# Substitutions in a minibinder against a Lysinibacillus basic helix-loop-helix domain-containing protein

The target was a basic helix-loop-helix domain-containing protein from Lysinibacillus, or possibly one domain of it.

Target sequence: MGQLKLSDIQKQVAELDNKKKFYLDKENDHFIYYYPKFAEDKINEIFEELISTGEYCKENKLDKLSTYDKAMEYLQFLIIKHFTSLKDELENETFDTHYKTMKALEKKGLHRVFLDHMFDSAEVIKVLERKNGVEKLGELVMIELEKDERNKNRQLHVLGK

Starting binder sequence: MSRAERERERERERQPGLVVAREILEKKFRGEPVTPEDLAFLREKNKDLKFTFKLFVLYNQVSLEASQ

This is the structural model for those sequences.
């Protein structure tokens, strides 16, 4: 009863794979699949995608993550993407398609419906306050700030040889 | 302490730390040295997760400005 067993882990993992329907219009059978519980590996994927999106925007001179509100907007969209059937539809799509999808959800007010009513608020907060995820963002910045000093030191060492 | 007073206090705390962070980032993109003191400041501030997320955003902002 109190000791954690492999079968307990396997059951909990299986529950994380369960999807539920959320009806937008039940009479016309319009629904989306979503995960009621947020698996940790999917939360990690969200932060990794946010990092790579930041690099894409930097490389392409896009201002899509250049303010707190824009970055938070996109993070919330990534929660929707990774915890609904939209993940499969967006898996091989471009950033432009992702951004257009986010804005389309916002135009219809669906982003608020999903985040405030479909998802459990405790699960959404888990992502927004995730220590490991946010720390990866900070580590990226610190690595970039330290990078030129390491390269300068390495370059001086090579030349001095 | 009133709601307005708490909001002003939060703004002061965020603004000074982010102002320093912006200065450090701007030095980096100008090619100027980022000092051990700069790095230590940011490491201490990064204990606050709200600061860390805003630092990530600020990095993207300053990087964009430097590329224009």
């Amino acid at each position: 009863m109190g000791q954690l067993k492999l079968s307990d882990i396997q059951k909990q993992v299986a529950e994380l794979d369960n999807k539920k329907k959320f009806y937008l219009d039940k009479e016309n059978d319009h629904f989306i699949y979503y995960y009621p519980k947020f698996a940790e590996d999917k939360i990690n994927e969200i932060f990794e995608e946010l990092i790579s999106t930041g690099e894409y925007c930097k490389e392409n001179k896009l201002d899509k993550l250049s303010t707190y509100d824009k970055a938070m907007e996109y993070l919330q969209f990534l929660i929707i993407k990774h915890f609904t059937s939209l993940k499969d539809e967006l898996e091989n799509e471009t950033f432009d398609t992702h951004y257009k999808t986010m804005k389309a959800l916002e135009k219809k007010g669906l982003h608020r419906v999903f985040l405030d009513h479909m998802f459990d608020s405790a699960e959404v907060i888990k992502v927004l306050e995730r220590k490991n995820g946010v720390e990866k963002l900070g580590e990226l910045v610190m690595i970039e700030l330290e990078k030129d000093e390491r390269n300068k030191n390495r370059q001086l060492h090579v030349l001095g040889k | 302490m009133s709601r307005a007073e708490r909001e002003r206090e939060r703004e002061r705390e965020r603004q000074p730390g982010l102002v320093v962070a912006r200065e450090i980032l701007e030095k980096k993109f100008r090619g100027e040295p980022v000092t051990p003191e700069d790095l230590a400041f940011l490491r201490e501030k990064n204990k606050d997760l709200k600061f860390t997320f805003k630092l990530f955003v600020l990095y993207n902002q300053v990087s964009l400005e430097a590329s224009q």

Nothing was measured in the laboratory: every structure and every effect on binding described here was a computed prediction.

1. The first variant changed Leu49 to Pro, Phe53 to Met and Lys54 to Glu in the binder's third helix. Leu49 had touched target Lys131 and Val134, Phe53 had sat among target Tyr68, Ala71, Met72, Leu75 and Leu137, and Lys54 had rested on that same Tyr68. Taken as a whole, the variant was predicted to bind far less tightly than the starting design, which was retained. No reliable complex emerged. Proline may have disturbed the helix, but the three effects could not be separated.

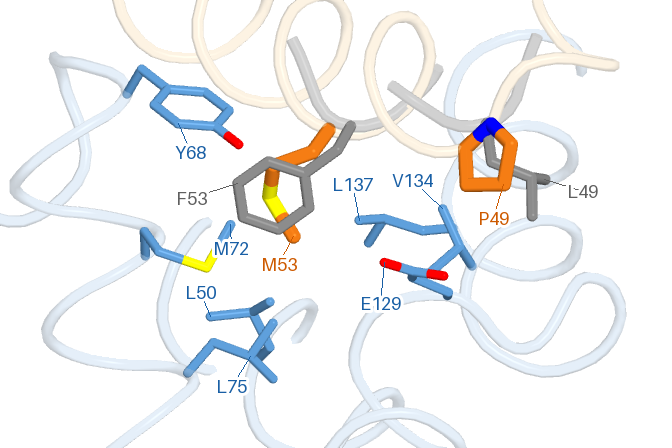
Phe53 to Met and Leu49 to Pro, with old side chains in gray, new ones in orange, and target residues including Tyr68, Met72 and Val134 in blue. In every panel, a dashed line is a polar contact in that particular model; a bond that most other predictions lack is treated as absent in the text.

2. This variant changed binder Val34 to Tyr, Lys54 to Phe and Ser67 to Trp. Val34, in a loop, had grazed target Leu145 and Glu149, Lys54 had touched target Tyr68, and Ser67 had made a backbone hydrogen bond to target Lys61. In silico, the substitutions lowered affinity, and they were dropped. The binder's placement became uncertain, leaving it unclear which of the bulky rings was responsible.

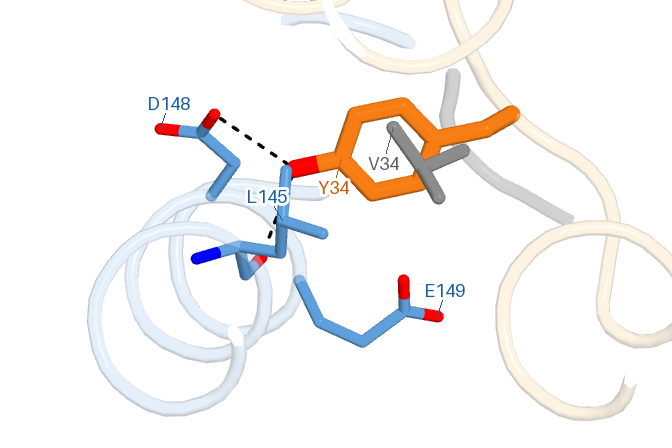
Val34 to Tyr, beside target Leu145, Asp148 and Glu149.

3. Binder Thr52, which lay against target Val134 from the third helix, was changed to Met. For this variant, predicted affinity fell relative to the best design so far, and threonine stayed. The complex could not be modelled with confidence, though the longer side chain may have lacked room.

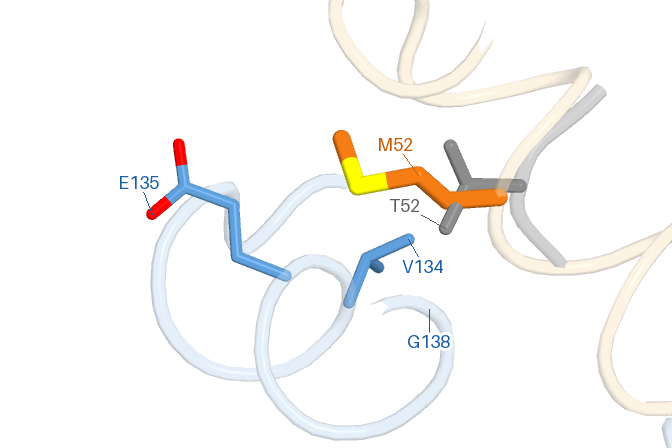
Thr52 to Met, with target Val134, Glu135 and Gly138.

4. The same neighbour of target Val134 was changed again, this time from Thr52 to Tyr. With this substitution, modelled binding suffered, and it was set aside. No dependable pose was found. Since both a flexible chain and a ring fared worse, the position probably suited a small residue.

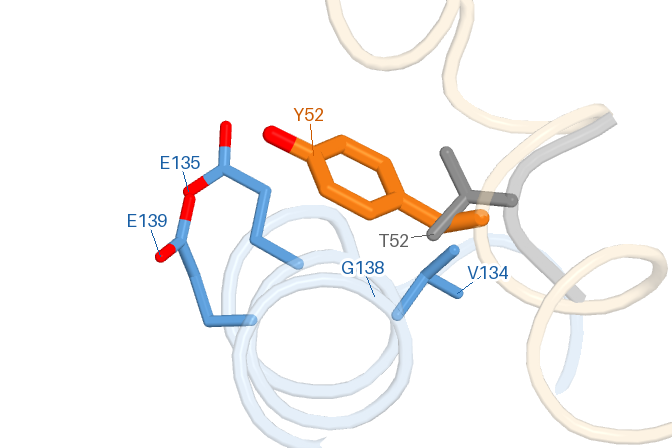
Thr52 to Tyr, with target Val134, Glu135, Gly138 and Glu139.

5. Binder Leu42 to Tyr was paired with Leu64 to Phe. Leu42, in the second helix, had touched target Met142, while Leu64, in the third, had covered the target loop at Lys61, Leu62 and Asp63. As a result of the pair, computed affinity decreased, and neither was kept. Tyr42 spread over target Val141, Met142 and Leu145, Phe64 held the loop contacts, and binder Asn46 gained a hydrogen bond to the backbone of target Gly138. However, binder Leu39 and Leu55 lost target Met142 and Val141 respectively, suggesting that the tyrosine displaced useful packing.

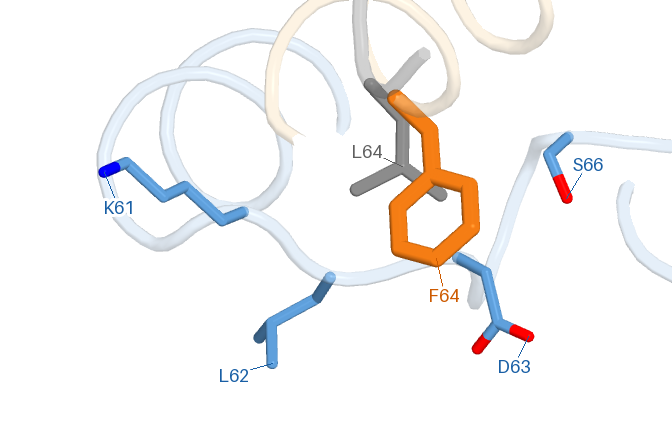
Leu64 to Phe, beside target Lys61, Leu62, Asp63 and Ser66.

6. Binder Phe53 to Met was next made singly, replacing the ring that sat among target Tyr68, Ala71, Met72, Leu75 and Leu137. Taken alone, it was expected to make binding much weaker than in the best design so far, and phenylalanine remained. The binder had no convincing placement. Methionine is also hydrophobic, so this pocket apparently needed the shape or rigidity of the ring. This substitution could have been enough to explain the first variant's result.

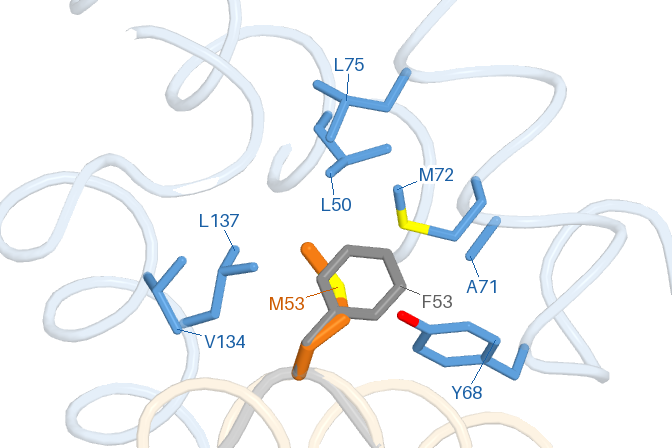
Phe53 to Met, among target Tyr68, Ala71, Met72, Leu75 and Leu137.

7. Binder Gln61, resting on target Ser66 from the third helix, was changed to Arg. In silico, this raised affinity greatly, and the variant became the best design so far. Arg61 kept the contact and added a hydrogen bond to the backbone of target Ser66. The start of the binder also engaged: Met1 touched target Thr67, Glu5 hydrogen-bonded to it, and Arg8 formed a salt bridge with target Asp69. Arginine's long reach and hydrogen-bond donors probably helped secure this target loop.

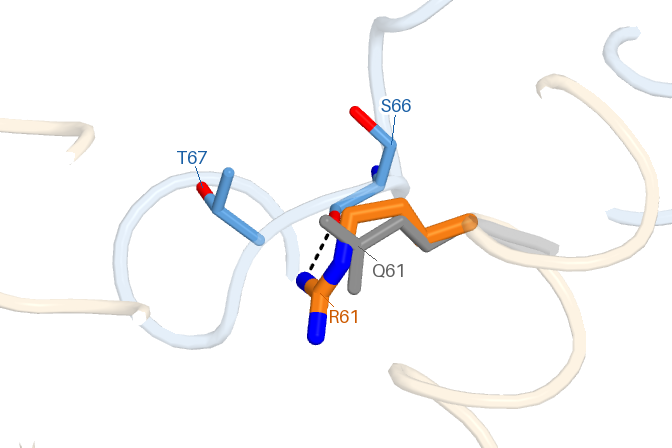
Gln61 to Arg, with target Ser66 and Thr67.

8. With Arg61 in place, binder Ser63 was changed to Ala and Leu64 to Tyr. Ser63 had by then only brushed target Lys58, and Leu64 had lain along target Lys61, Leu62 and Asp63. For this variant, predicted affinity rose, and both substitutions were carried forward. Ala63 settled against target Lys58, Tyr64 kept the loop contacts, and binder Phe56 and Asn60 gained contact with target Leu65. Alanine's preference for helices or tyrosine's broad face may have seated the helix better, but neither was tested alone.

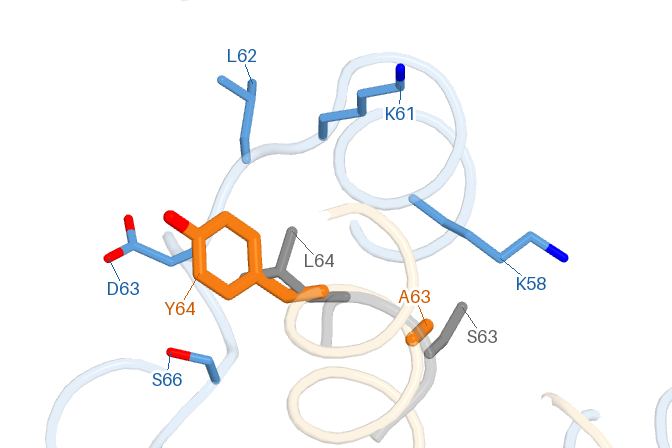
Leu64 to Tyr and Ser63 to Ala, with target Lys58, Lys61, Leu62 and Asp63.

9. This variant combined binder Pro16 to Ala, Leu39 to Lys and Asn60 to Leu. Pro16, in the first helix, had no lasting target contact. Leu39 had touched target Met142, Leu145 and Glu146, and Asn60 had touched target Leu65. With these changes, modelled binding improved, and all three entered the best design so far. Lys39 kept target Met142 and formed a salt bridge with target Glu149, while Leu60 lay against target Gly54 and Leu65. Binder Val34 and Val57 gained target Leu145 and Ser66 respectively, though binder Met1 and Glu5 left target Thr67. The charge pair, the added nonpolar packing, or a steadier helix from Ala16, which stayed off the interface, could each have contributed.

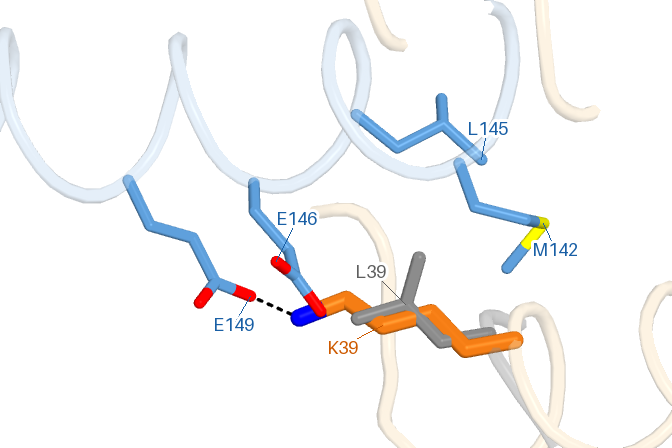
Leu39 to Lys, with target Met142, Leu145, Glu146 and Glu149.

10. Binder Val57, tucked against target Ser66, Thr67 and Tyr68, was changed to Lys. As a result, computed affinity decreased sharply, and valine was retained. No trustworthy complex was obtained. A long, charged side chain was probably hard to accommodate where a compact nonpolar one had met the loop.

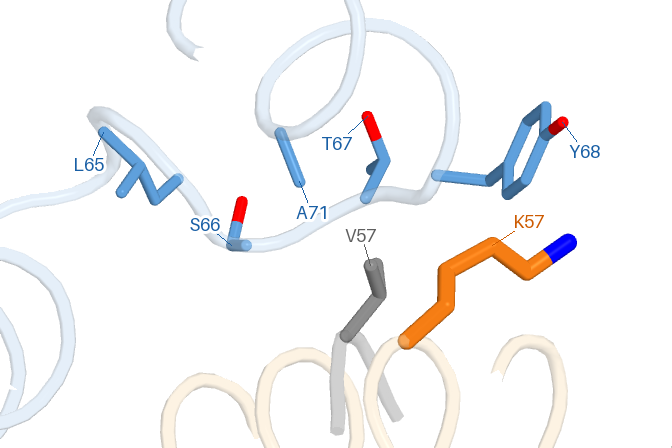
Val57 to Lys, beside target Ser66, Thr67 and Tyr68.

11. Binder Lys39 to Val came with Phe56 to Leu. Lys39 had touched target Met142 and paired with target Glu149, and Phe56 had nestled among target Leu50, Leu137 and Leu140. Taken together, the substitutions were predicted to leave binding far weaker than in the best design so far, and they were discarded. The binding arrangement was unresolved. Valine could not form the salt bridge, and leucine may have underfilled the hydrophobic patch, so either could have been costly.

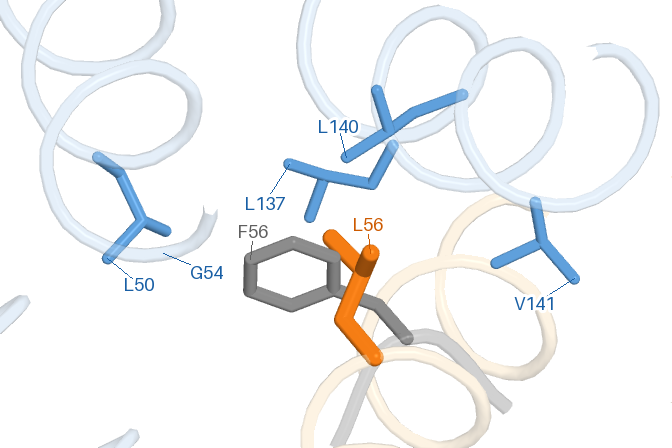
Phe56 to Leu, laid onto the earlier design's pose, with target Leu50, Leu137 and Leu140.

12. Binder Lys54 was changed to Thr and Ala63 to Lys. They had rested on target Tyr68 and Lys58 respectively. In silico, the pair lowered affinity greatly and was not kept. Thr54 hardly reached target Tyr68. Lys63 formed a salt bridge with target Glu144 but brought its positive charge close to target Lys58, which lost its packing with binder Tyr59. Target Leu50 also passed from binder Phe56 to Phe53. Repulsion and poorer packing plausibly outweighed the new salt bridge.

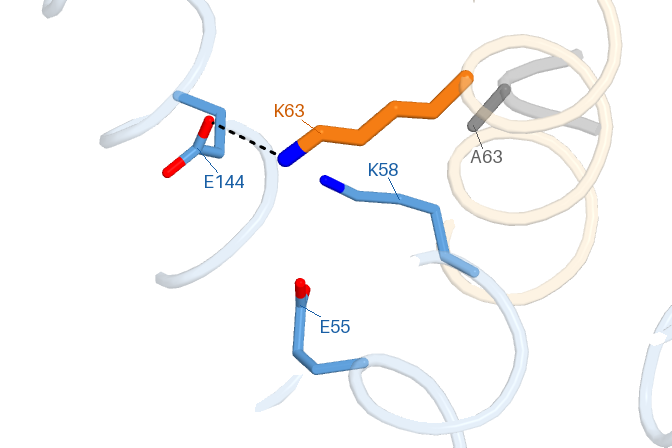
Ala63 to Lys, with target Glu55, Lys58 and Glu144.

13. Binder Tyr59 was changed to Gln. The tyrosine had hydrogen-bonded to target Glu55 and lain against target Lys58, Val141 and Glu144. For this variant, predicted affinity fell steeply, and tyrosine stayed. The binder could not be placed reliably. Glutamine can form hydrogen bonds, but it presumably could not replace a ring spanning two helical stretches of the target.

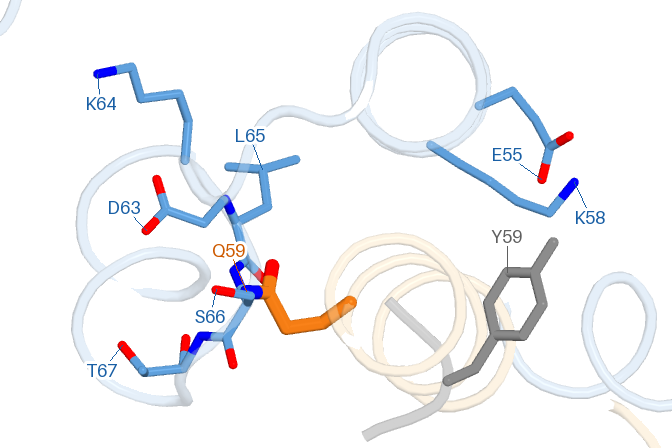
Tyr59 to Gln, laid onto the earlier design's pose, with target residues including Glu55 and Lys58.

14. This variant changed binder Arg43 to Tyr and Phe56 to Ile. Arg43 had touched target Met142 and formed a salt bridge with target Glu146, while Phe56 had met target Leu50, Leu137 and Leu140. With this pair, modelled binding suffered badly, and both were dropped. No clear pose emerged. As in variant 11, a salt bridge and the ring at position 56 were removed together, so their separate worth remained unknown.

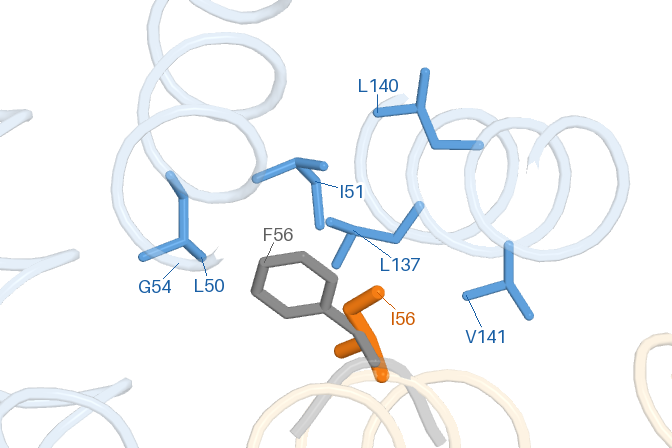
Phe56 to Ile, among target Leu50, Leu137, Leu140 and Val141.

15. Binder Tyr59 and Ser67 were both changed to Trp. Tyr59 had linked target Glu55 and Lys58 with Val141 and Glu144, and Ser67 had touched target Lys61. As a result, computed affinity decreased, and the best design so far stood. Both tryptophans kept the old packing partners, but the hydrogen bond to target Glu55 disappeared. Binder Lys28 also traded packing against target Glu144 for a hydrogen bond to the backbone of target Leu145. Loss of the tyrosine hydroxyl was a plausible cause, though Trp67, also present in variant 2, may have contributed.

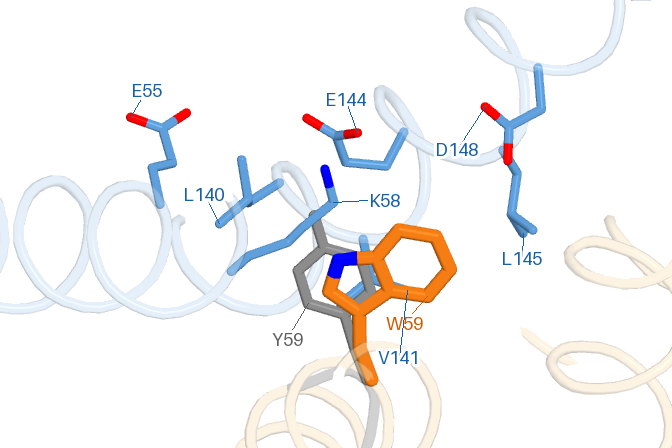
Tyr59 to Trp, with target Glu55, Lys58, Val141 and Glu144.

16. Binder Ile24, which skimmed target Leu145 from the first helix, was changed to Val. Taken alone, this variant was predicted to bind about as tightly as the best design so far, and it was not adopted. Val24 made firmer contact with target Leu145, but binder Val34 lost that residue and binder Lys28 lost its packing against target Glu144. These small shifts may have cancelled out.

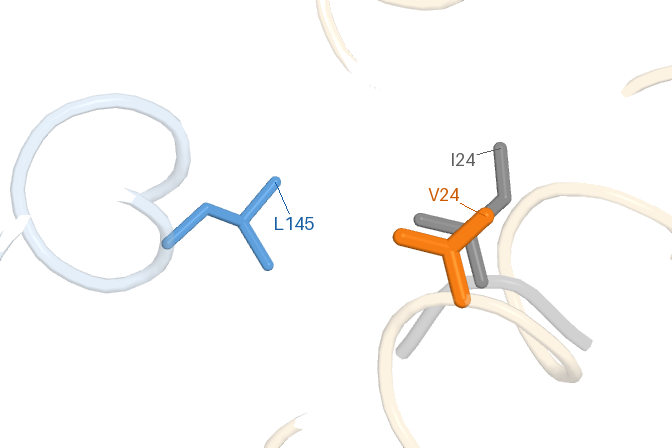
Ile24 to Val, beside target Leu145.

17. Binder Lys28 to Thr was combined with Val34 to Phe. Lys28, in the first helix, had formed salt bridges with target Glu144 and Asp148, and both binder residues had touched target Leu145. In silico, the substitutions reduced affinity severely, and neither was carried forward. The modelled complex was too uncertain to interpret. Threonine lacks the charge and reach to pair with those acidic residues, and phenylalanine may have crowded the site.

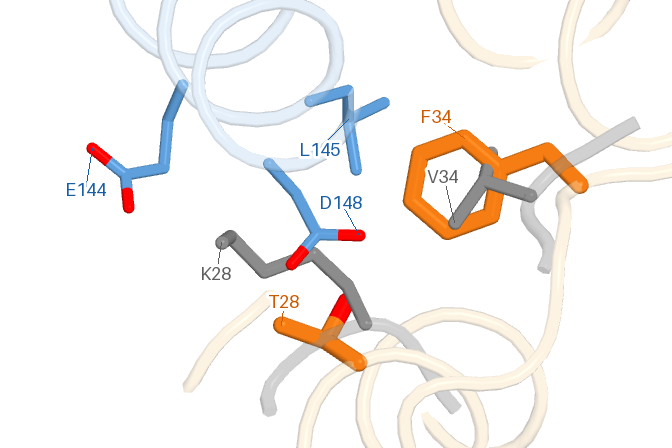
Lys28 to Thr and Val34 to Phe, laid onto the earlier design's pose, with target Glu144, Leu145 and Asp148.

18. Binder Tyr64, which covered target Lys61, Leu62 and Asp63, was changed to Gly. For this variant, predicted affinity fell, and tyrosine was kept. Gly64 made no persistent target contact, and binder Val57 lost target Ser66, although binder Tyr59 gained a hydrogen bond to target Lys58. Removing the side chain probably cost packing against the loop and may also have loosened the helix.

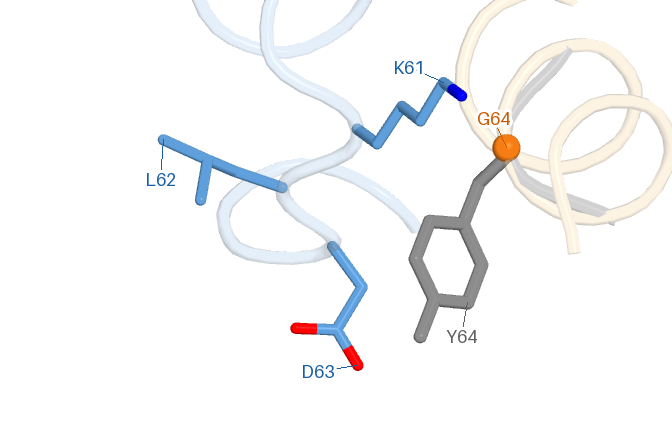
Tyr64 to Gly, with target Lys61, Leu62 and Asp63.

19. Binder Leu60, lying against target Gly54 and Leu65, was changed to Asp. With this substitution, modelled binding suffered heavily, and leucine remained. No credible placement was found. Neutral asparagine, similar in size to aspartate, had been tolerated here earlier, so the likely problem was burying a negative charge against a nonpolar surface.

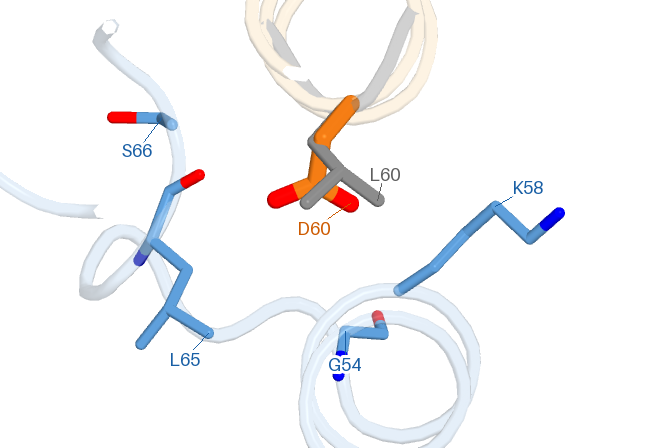
Leu60 to Asp, with target Gly54, Lys58, Leu65 and Ser66.

The best design overall was variant 9, which carried Pro16 to Ala, Leu39 to Lys, Asn60 to Leu, Gln61 to Arg, Ser63 to Ala and Leu64 to Tyr. It was predicted to bind far better than the starting design, and its interface was modelled with confidence.

Final binder sequence: MSRAERERERERERQAGLVVAREILEKKFRGEPVTPEDKAFLREKNKDLKFTFKLFVLYLRVAYEASQ

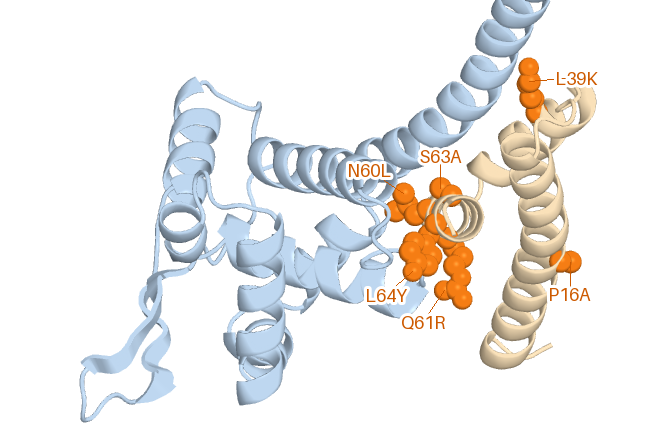
The whole final complex, with the target in pale blue, the binder in pale orange and the side chains that differ from the start as orange spheres.

The predictions favored a binder whose third helix presented a closely fitted nonpolar face: an aromatic ring at Phe53, a small residue at Thr52, and uncharged side chains at Val57 and Leu60. Phe56 probably belonged to this core too, although it was never changed alone. Binder position 59 did best with tyrosine, which offered both a ring and a hydrogen bond. Along the target loop from Lys61 to Thr67, binder Arg61 gave the only gain traceable to a single substitution, while a small Ala63 and a large Tyr64 helped as a pair.

Beside that core, the favored design set binder Lys28, Lys39 and Arg43 against the target's acidic Glu144, Glu146, Asp148 and Glu149, though the evidence for each came from combined substitutions. The predictions argued against charge at binder positions 57 and 60, bulk at 52, glycine at 64 and removal of the core rings, and less certainly against a positive charge next to target Lys58.